# Tuning an antibody Fv against a helix-turn-helix protein

The target, a helix-turn-helix domain-containing protein from Cupriavidus sp. amp6: MKCTIELNDVEKRTLQELALGHPYEDFRARGQGMVLLDAGQRVHEIATQLDVSKKTVYNWMNAWREKGLCGLLNGHKGGRPRSLSEDM

The starting Fv: VH: EVKLVESGPELKKPGETVKISCKASGFTFTVSIMNWVKQAPGKGLKWMGWINTDLGEPTYADDFKGRFAFSLETSASTAYLQINNLKNEDTATYFCARESINGLQSIYWGQGTTLTVSS VL: DIVMTQAPATLSVTPGDRVSLSCRASQSIHDLLYWYQQKSHESPRLLLKYASKLESGIPSRFSGSGSGSDFTLTINSVEPEDVGMYYCQNTRPYSSTFGGGTKLEIK

Predicted starting complex, target first:
């Protein structure tokens, strides 16, 4: 399976607006990641540039593929839950 | 290296038209926003609007709706600012400024084009 | 349009001073604010994105704070080379505006 995203003009506009000016930084990063995927950049390059894991980039791709923008706007809180053992 | 080079100084008379160019090199021209910014002599920066280099869609600030037109020549990696029916108040330096939509790069500024409009 | 108000209009300082430049938006712009420096006869130079994120190559004496409608650029220890104009820019898509600028000069 190729790890590429191809956006039509409406999708490009939507994701570019998300990347440029969404109030929440993590939603901006998701938009930026999708724009980079549409531009043909590889997942590991995107992860390095945006300082996120490759798994995070794959999760964005899957969320978009399954639910479009609604998938990307889920999980605004960001980071992974910490375990109780890490808190100790 | 991303570089923006604007066309040279212009001396014009009221009522004439000018077309200022901004040529990008060293990176992908598309997937960006090209801003145009006016600076009258001794004055601050004034945002004129932008053009989406990927979709080709211009947006104009309120004060620049009418006589001002943004356009692209994507094959030449060039953005244009056209000012019709020039007025003395159009005397200024005009900058182009590119922002990558992916958010990862600095904003690159052209060197500015000085326009003088006088009788 | 969102009006961006910068204060003071002029700031005269001695090298080594800690200085703060104010930028206020007429309505919330969250963190969608850029700071620029412009030296005489030059193009603007981006200092910070998103109110507080220092750009690569910009000295660490520059920092930014604030969100919503009240923003501050701080120069922790002013150097003579910092003389120039400082502008904030509201970067909300489709409705960007610049502040009027603050002139920084050395006594």
């Amino acid at each position: 399976m190729k790890c590429t995203i191809e956006l039509n003009d409406v999708e490009k506009r939507t994701l570019q607006e998300l990347a440029l000016g969404h109030p929440y930084e993590d939603f901006r990063a998701r938009g930026q990641g999708m724009v980079l995927l549409d531009a043909g950049q590889r997942v590991h390059e995107i992860a390095t540039q945006l300082d996120v894991s490759k798994k995070t980039v794959y999760n964005w791709m899957n969320a978009w593929r399954e639910k479009g923008l609604c998938g990307l706007l889920n999980g605004h809180k960001g980071g992974r839950p910490r375990s109780l053992s890490e808190d100790m | 290296e991303v570089k923006l080079v604007e066309s040279g100084p212009e001396l014009k008379k009221p009522g004439e038209t000018v077309k200022i160019s901004c040529k990008a090199s060293g990176f992908t021209f598309t997937v960006s926003i090209m801003n145009w910014v006016k600076q009258a002599p001794g004055k601050g920066l004034k945002w004129m609007g932008w053009i989406n280099t990927d979709l080709g869609e211009p947006t104009y600030a309120d004060d620049f709706k009418g006589r001002f037109a943004f356009s692209l020549e994507t094959s030449a990696s060039t953005a244009y600012l056209q000012i019709n029916n020039l007025k003395n108040e159009d005397t200024a330096t005009y900058f182009c400024a590119r922002e990558s939509i992916n958010g990862l790069q600095s904003i690159y500024w052209g060197q500015g084009t000085t326009l003088t409009v006088s009788s | 349009d969102i009006v961006m108000t910068q204060a003071p209009a002029t700031l005269s300082v001695t090298p080594g001073d800690r200085v703060s430049l104010s930028c206020r938006a007429s309505q919330s712009i969250h963190d969608l604010l850029y700071w620029y420096q412009q030296k005489s006869h030059e193009s603007p130079r981006l200092l910070l994105k998103y109110a507080s994120k220092l750009e690569s190559g910009i000295p660490s004496r520059f920092s930014g704070s604030g969100s919503g409608s009240d923003f501050t650029l701080t120069i922790n220890s002013v150097e003579p080379e910092d003389v120039g104009m400082y502008y904030c820019q509201n970067t909300r898509p489709y409705s960007s505006t610049f502040g009027g600028g603050t002139k920084l000069e050395i006594k």

Binder residues carry the prefix H: (heavy) or L: (light), target residues carry none, and numbering is sequential along each chain. Every structure and binding outcome here was computed, not measured.

The site was largely helical. CDR-H2 met Asp9, Lys12, Arg13 and Gln16, while CDR-H3 reached across Leu20, Val35 and Leu36. The light chain covered Glu17, the Gly21–Pro23 stretch, Glu25 and Arg28. Each trial was compared with the baseline, the best design up to that point.

## Trial 1

L:Ile29→Val with L:His30→Tyr was a predicted gain for binding and became the baseline. In CDR-L1, position 29 made no stable target contact either way. Tyrosine rested on Pro23 as histidine had, and L:Leu32 picked up Arg28. The larger ring may have suited proline better, though neither swap was tested alone.

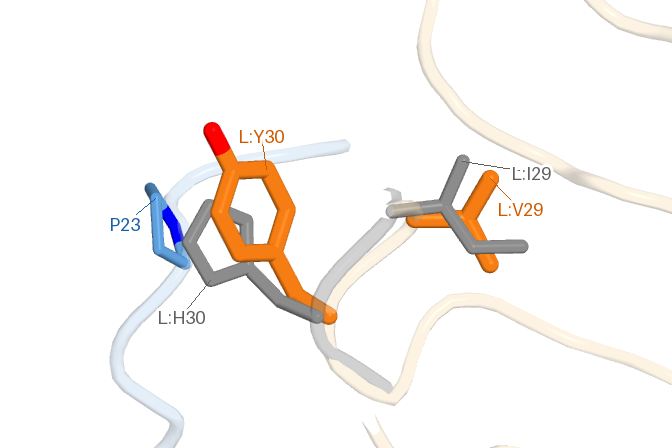
L:His30→Tyr and L:Ile29→Val near Pro23, with old side chains gray, new ones orange and target residues blue. Dashes in these pictures mark polar contacts in a single prediction; the description keeps to bonds found in a majority of the models.

## Trial 2

With H:Leu55→Met, H:Gly103→Arg and L:Asp31→Asn, modelled association was strongly disfavored relative to the baseline. H:Leu55 had lain against Asp9, Lys12 and Arg13, H:Gly103 had grazed Gln32, and L:Asp31 had paired with Arg28. The variant could not be placed reliably, so its contacts offered no explanation.

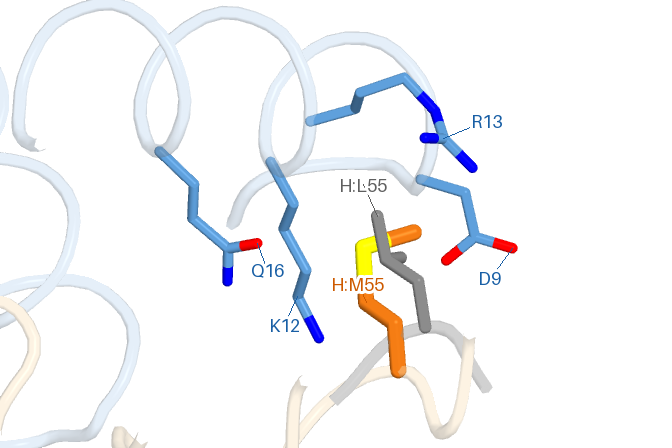
H:Leu55→Met beside Asp9, Lys12, Arg13 and Gln16.

## Trial 3

Introducing H:Val31→Ile, H:Thr53→Ile and H:Glu99→Gln raised predicted affinity, and all were kept. In CDR-H1, H:Ile31 settled against Ala39, which valine had only brushed, while position 53 stayed out of contact. H:Gln99 edged toward Leu20, where a neutral amide was plausibly more welcome than a carboxylate. The gain came despite looser CDR-H3 packing at Leu36 and Gln49.

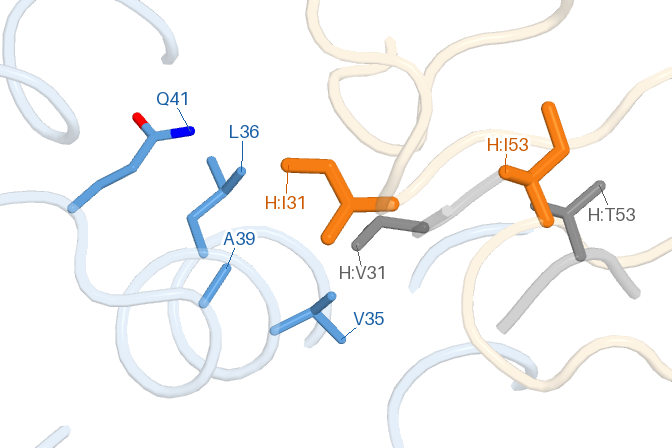
H:Val31→Ile and H:Thr53→Ile with Val35, Leu36 and Ala39.

## Trial 4

H:Leu104→Asn, L:Tyr50→Lys and L:Tyr94→Phe left predicted binding about as strong as before, and the baseline stood. Position 104 let go of target Leu50, L:Lys50 only skimmed Arg28, and phenylalanine stayed against Glu17 without tyrosine's hydrogen bond. H:Asn102 regained Leu36, perhaps offsetting those losses.

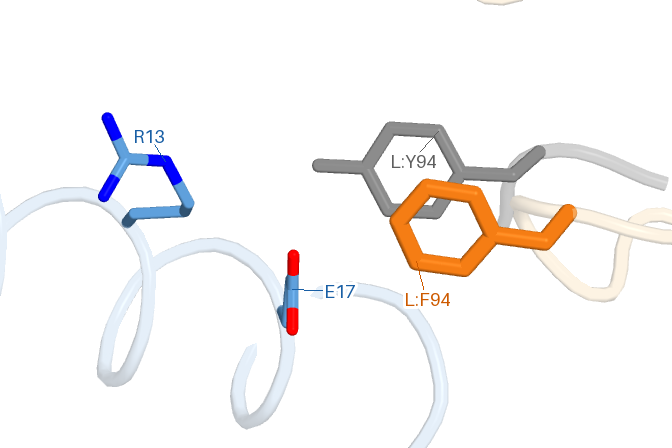
L:Tyr94→Phe beside Arg13 and Glu17.

## Trial 5

L:Tyr50→Trp with L:Lys53→His, both in CDR-L2, was a computed loss for binding. Tryptophan still lay against Arg28, but histidine gave up the salt bridge to Glu25, and L:Asp31 now sat near that like-charged glutamate. Poorer charge pairing seemed the likelier cause.

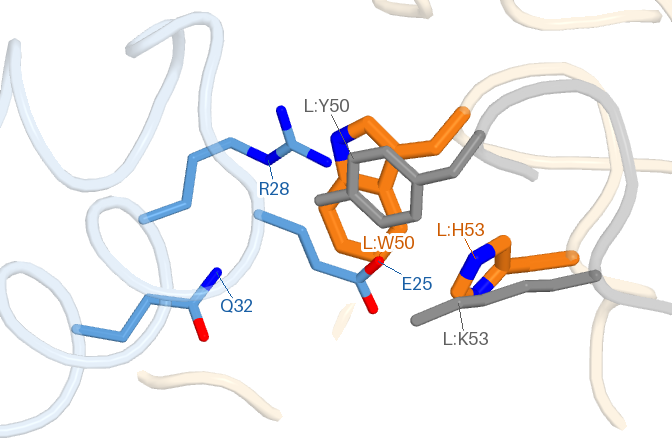
L:Tyr50→Trp and L:Lys53→His with Glu25, Arg28 and Gln32.

## Trial 6

For the binder carrying H:Gly103→Gln, L:Pro93→Tyr and L:Tyr94→His, predicted association was heavily disfavored. In CDR-L3, proline had fitted against Leu20 and Gly21. The bulkier tyrosine lay on Glu17 instead, which L:His94 scarcely reached, suggesting a disrupted loop fit. H:Gln103 merely brushed Gln49.

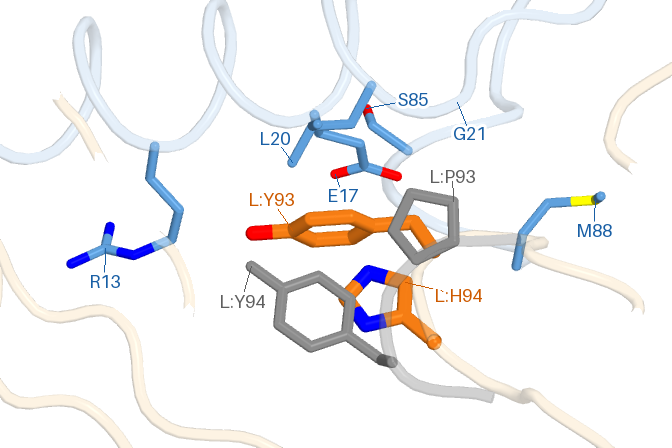
L:Pro93→Tyr and L:Tyr94→His around Glu17, Leu20 and Gly21.

## Trial 7

Introducing H:Asn102→Val and L:Asp31→Ser raised computed affinity and set a new baseline. Asparagine had made only glancing contacts, whereas valine nestled against Gln32, Val35 and Leu36. H:Gln99 closed onto Leu20, and H:Gln105 and L:Tyr50 gained hydrogen bonds to the backbones of Ala19 and Leu20, respectively.

Serine surrendered the Arg28 salt bridge, and H:Ile31, H:Ile101 and L:Leu32 lost some packing. Seating a nonpolar side chain on a largely hydrophobic patch, together with the new hydrogen bonds, probably outweighed those costs.

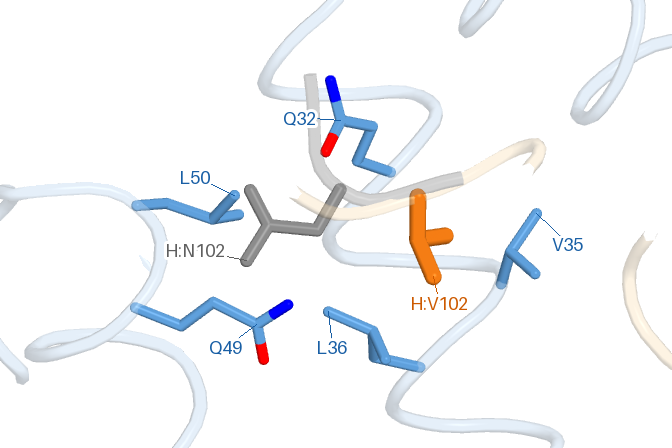
H:Asn102→Val among Gln32, Val35, Leu36, Gln49 and Leu50.

## Trial 8

H:Gly103→Glu with L:Glu55→Ala rendered the Fv a weaker predicted binder. The glycine backbone had hydrogen-bonded to Gln32, but glutamate only grazed Gln49. H:Val102 gained a backbone bond to Gln49, while L:Tyr50 lost its bond to Leu20. Light-chain position 55 held no target contact, so suspicion fell on the CDR-H3 swap.

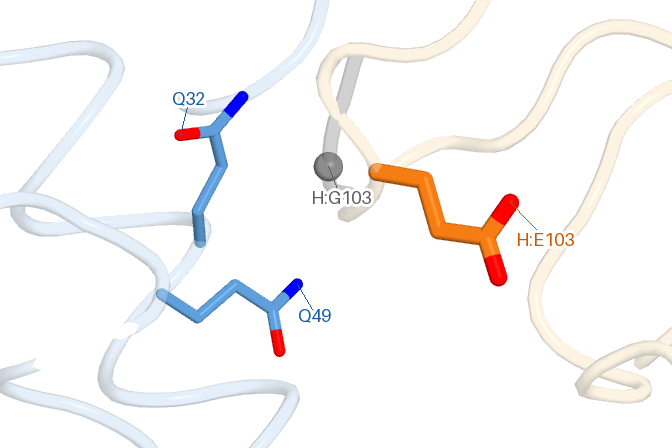
H:Gly103→Glu with Gln32 and Gln49.

## Trial 9

Together, L:Tyr50→Arg, L:Arg92→Glu and L:Tyr94→His were a predicted loss for binding. L:Arg50 brought positive charge against Arg28 and forfeited the Leu20 backbone bond. The salt bridges from L:Arg92 to Asp87 and L:Lys53 to Glu25 also went. A new hydrogen bond from L:His94 to Glu17 apparently could not compensate.

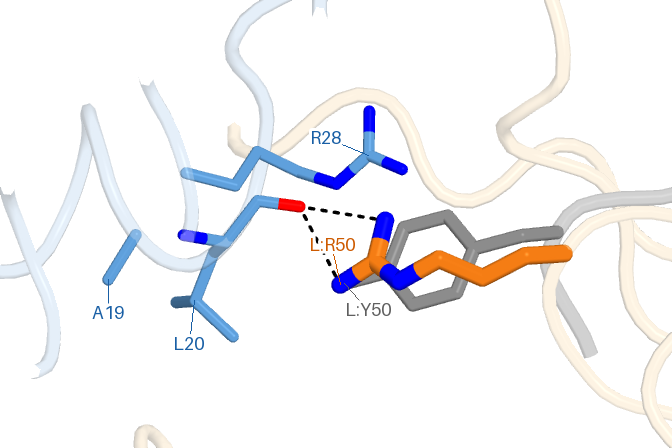
L:Tyr50→Arg beside Ala19, Leu20 and Arg28.

## Trial 10

With H:Gly103→Glu and H:Gln105→Gly, computed association was disfavored relative to the baseline. Their hydrogen bonds to Gln32 and the Ala19 backbone disappeared, as did that from L:Tyr50 to Leu20. H:Val102 traded Gln32 packing for a backbone bond to Gln49, suggesting that CDR-H3 had shifted.

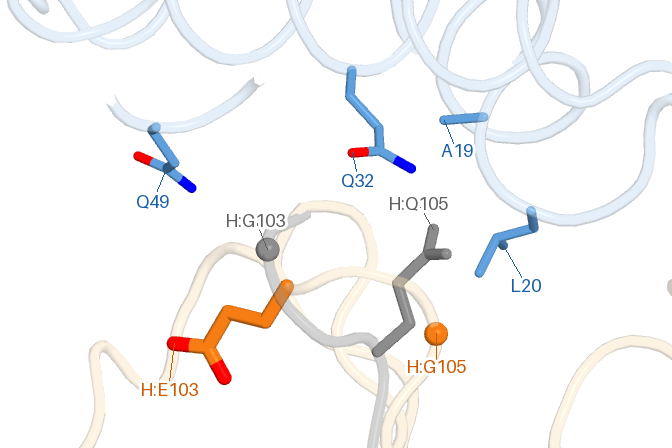
H:Gln105→Gly and H:Gly103→Glu with Ala19, Leu20, Gln32 and Gln49.

## Trial 11

Introducing H:Asn52→Gln and L:Tyr50→Asp lowered modelled affinity. The longer CDR-H2 amide preserved the Gln16 hydrogen bond. Aspartate formed a salt bridge with Arg28, but sat near Glu25 and lost the Leu20 backbone bond. With opposite target charges so close together, attracting one evidently risked repelling the other.

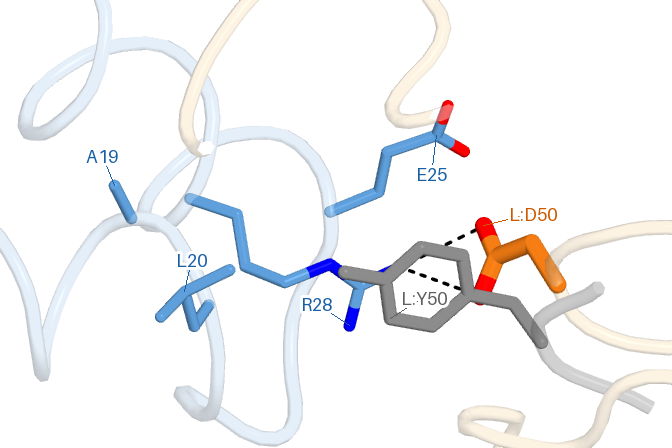
L:Tyr50→Asp near Leu20, Glu25 and Arg28.

## Trial 12

H:Phe29→Asp, H:Gly103→Glu and L:Ser95→Gln made predicted binding neither appreciably stronger nor weaker, and were not kept. Positions 29 and 95 stayed off the target, and glutamate again lost the Gln32 bond. Packing was redistributed, with losses at Asp9 and Gln32 but new contacts from H:Ile31 to Val35 and L:Pro93 to Leu20, which may have evened the balance.

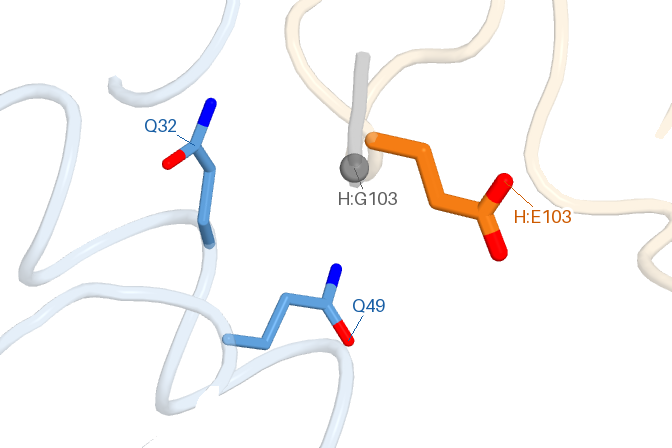
H:Gly103→Glu near Gln32 and Gln49.

## Trial 13

L:Leu32→Phe with L:Tyr50→Pro was a large predicted loss for binding. Phenylalanine added His22 and Arg28 to the existing Gly21 contact, but proline retained neither of tyrosine's interactions. H:Gln105 also released Ala19, and L:Lys53 released Glu25. Either proline's constrained backbone or the added bulk could have unsettled this region.

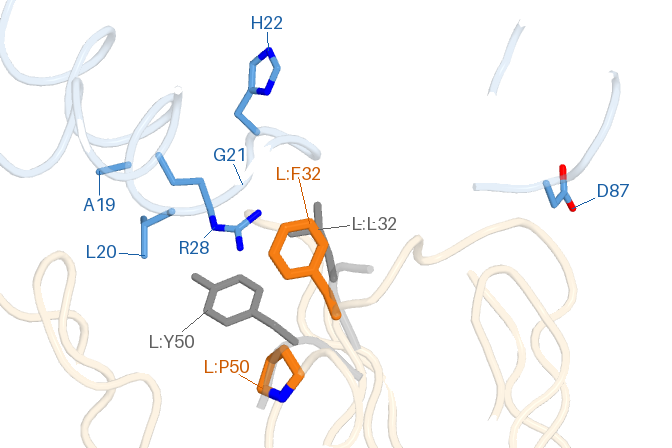
L:Leu32→Phe and L:Tyr50→Pro around Leu20, Gly21, His22 and Arg28.

## Trial 14

For the binder carrying H:Ile31→Val, H:Val102→Ile and L:Tyr50→Arg, modelled association was less favorable than the baseline's. Position 31 remained peripheral, and H:Ile102 kept Gln32 and Leu36 but missed Val35. As in trial 9, L:Arg50 faced Arg28 while the Leu20 bond and Glu25 salt bridge vanished, making arginine a likely contributor.

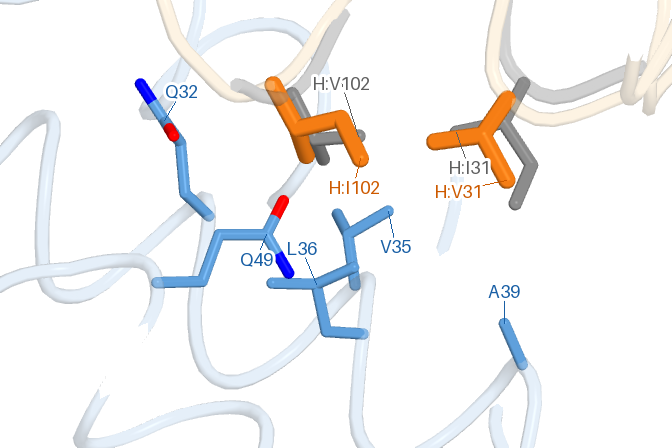
H:Val102→Ile and H:Ile31→Val with Gln32, Val35, Leu36 and Ala39.

## Trial 15

Introducing L:Tyr30→Asn and L:Tyr50→Lys lowered predicted affinity. Asparagine still touched Pro23, while lysine replaced tyrosine's packing and hydrogen bond with a like charge near Arg28. Lysine had been tolerated among the swaps of trial 4, perhaps because that baseline had no Leu20 backbone bond to lose.

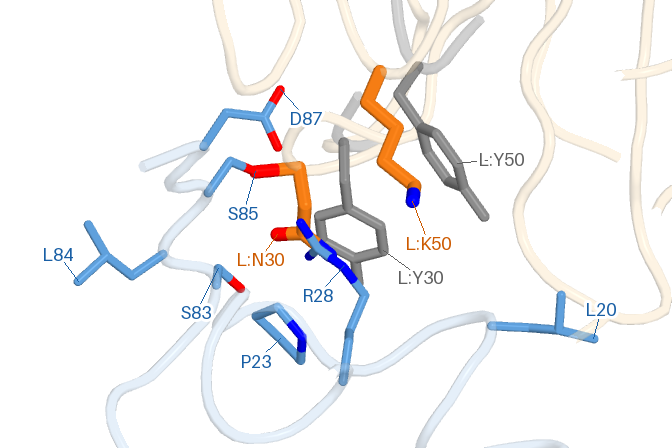
L:Tyr50→Lys and L:Tyr30→Asn with Leu20, Pro23 and Arg28.

## Trial 16

H:Ile33→Gln, H:Leu55→Thr and H:Gly103→Leu rendered the Fv a far weaker binder in the predictions. The original residues had engaged Leu20, the Asp9–Arg13 stretch and Gln32, respectively. No dependable pose emerged, so the cost of making two hydrophobic contacts polar could not be separated from that of replacing glycine.

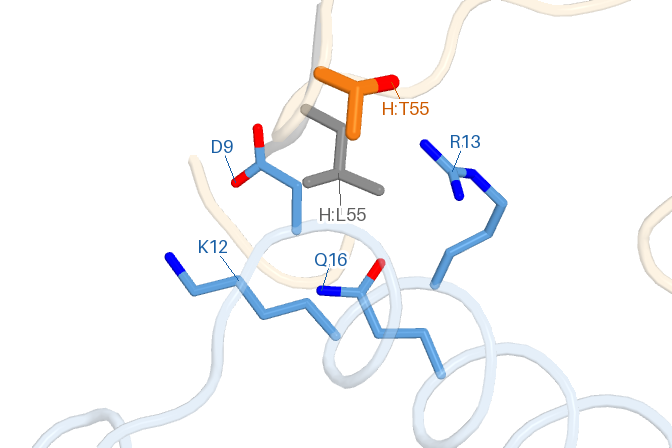
H:Leu55→Thr, overlaid on the baseline pose, with Asp9, Lys12, Arg13 and Gln16.

## Trial 17

H:Trp50→Val with L:Tyr94→Arg was predicted to be roughly binding-neutral, leaving the baseline unchanged. Valine gave up only a faint touch on Leu20, which H:Gln105 now packed against. Arginine stayed against Glu17 and added a salt bridge, without evident net benefit for the pair.

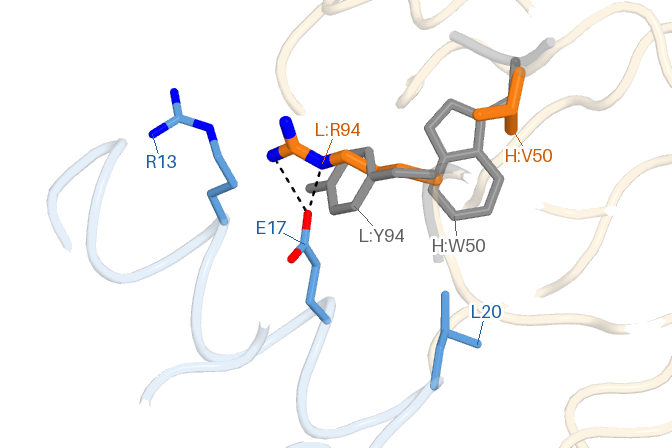
L:Tyr94→Arg and H:Trp50→Val with Arg13, Glu17 and Leu20.

## The resulting design

The best design came from trial 7 and combined its swaps with those of trials 1 and 3. It was predicted to bind far better than the starting Fv, with a confidently modelled interface.

Its sequence: VH: EVKLVESGPELKKPGETVKISCKASGFTFTISIMNWVKQAPGKGLKWMGWINIDLGEPTYADDFKGRFAFSLETSASTAYLQINNLKNEDTATYFCARQSIVGLQSIYWGQGTTLTVSS VL: DIVMTQAPATLSVTPGDRVSLSCRASQSVYSLLYWYQQKSHESPRLLLKYASKLESGIPSRFSGSGSGSDFTLTINSVEPEDVGMYYCQNTRPYSSTFGGGTKLEIK

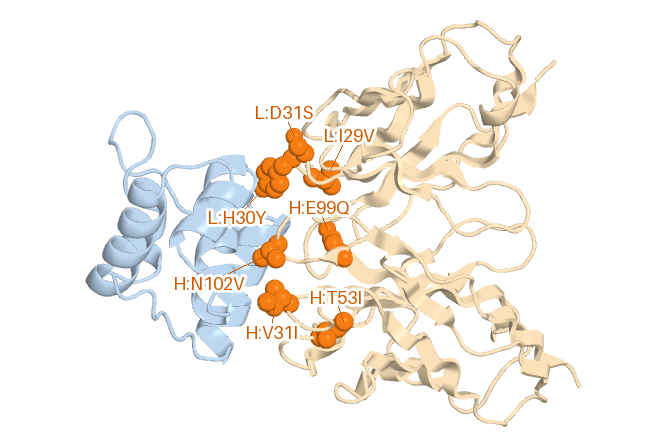
The whole final complex, with the target pale blue, the binder pale orange and side chains changed from the start as orange spheres.

The predictions favored aliphatic side chains on the target's helices: H:Ile33 and H:Ile101 on Leu20, H:Leu55 along Asp9, Lys12 and Arg13, and compact H:Val102 against Val35 and Leu36. Neutral H:Gln99 sat beside Leu20, L:Leu32 and L:Pro93 covered Gly21, and L:Tyr30 rested on Pro23.

Around that core, they favored matched polar partners. H:Asn52 and H:Asp54 bonded to Gln16, the H:Gly103 backbone to Gln32, and H:Gln105 and L:Tyr50 to the target backbone. Salt bridges joined H:Glu57 to Arg13, L:Lys53 to Glu25 and L:Arg92 to Asp87, whereas the one to Arg28 proved dispensable.

Since swaps always came in groups, the cautions remained inferences. No variant replacing L:Tyr50 or H:Gly103 improved predicted binding, and most weakened it. The predictions thus argued against charge or proline at light-chain position 50, a side chain at heavy-chain position 103, and disturbing the packing around Leu20 and Gly21.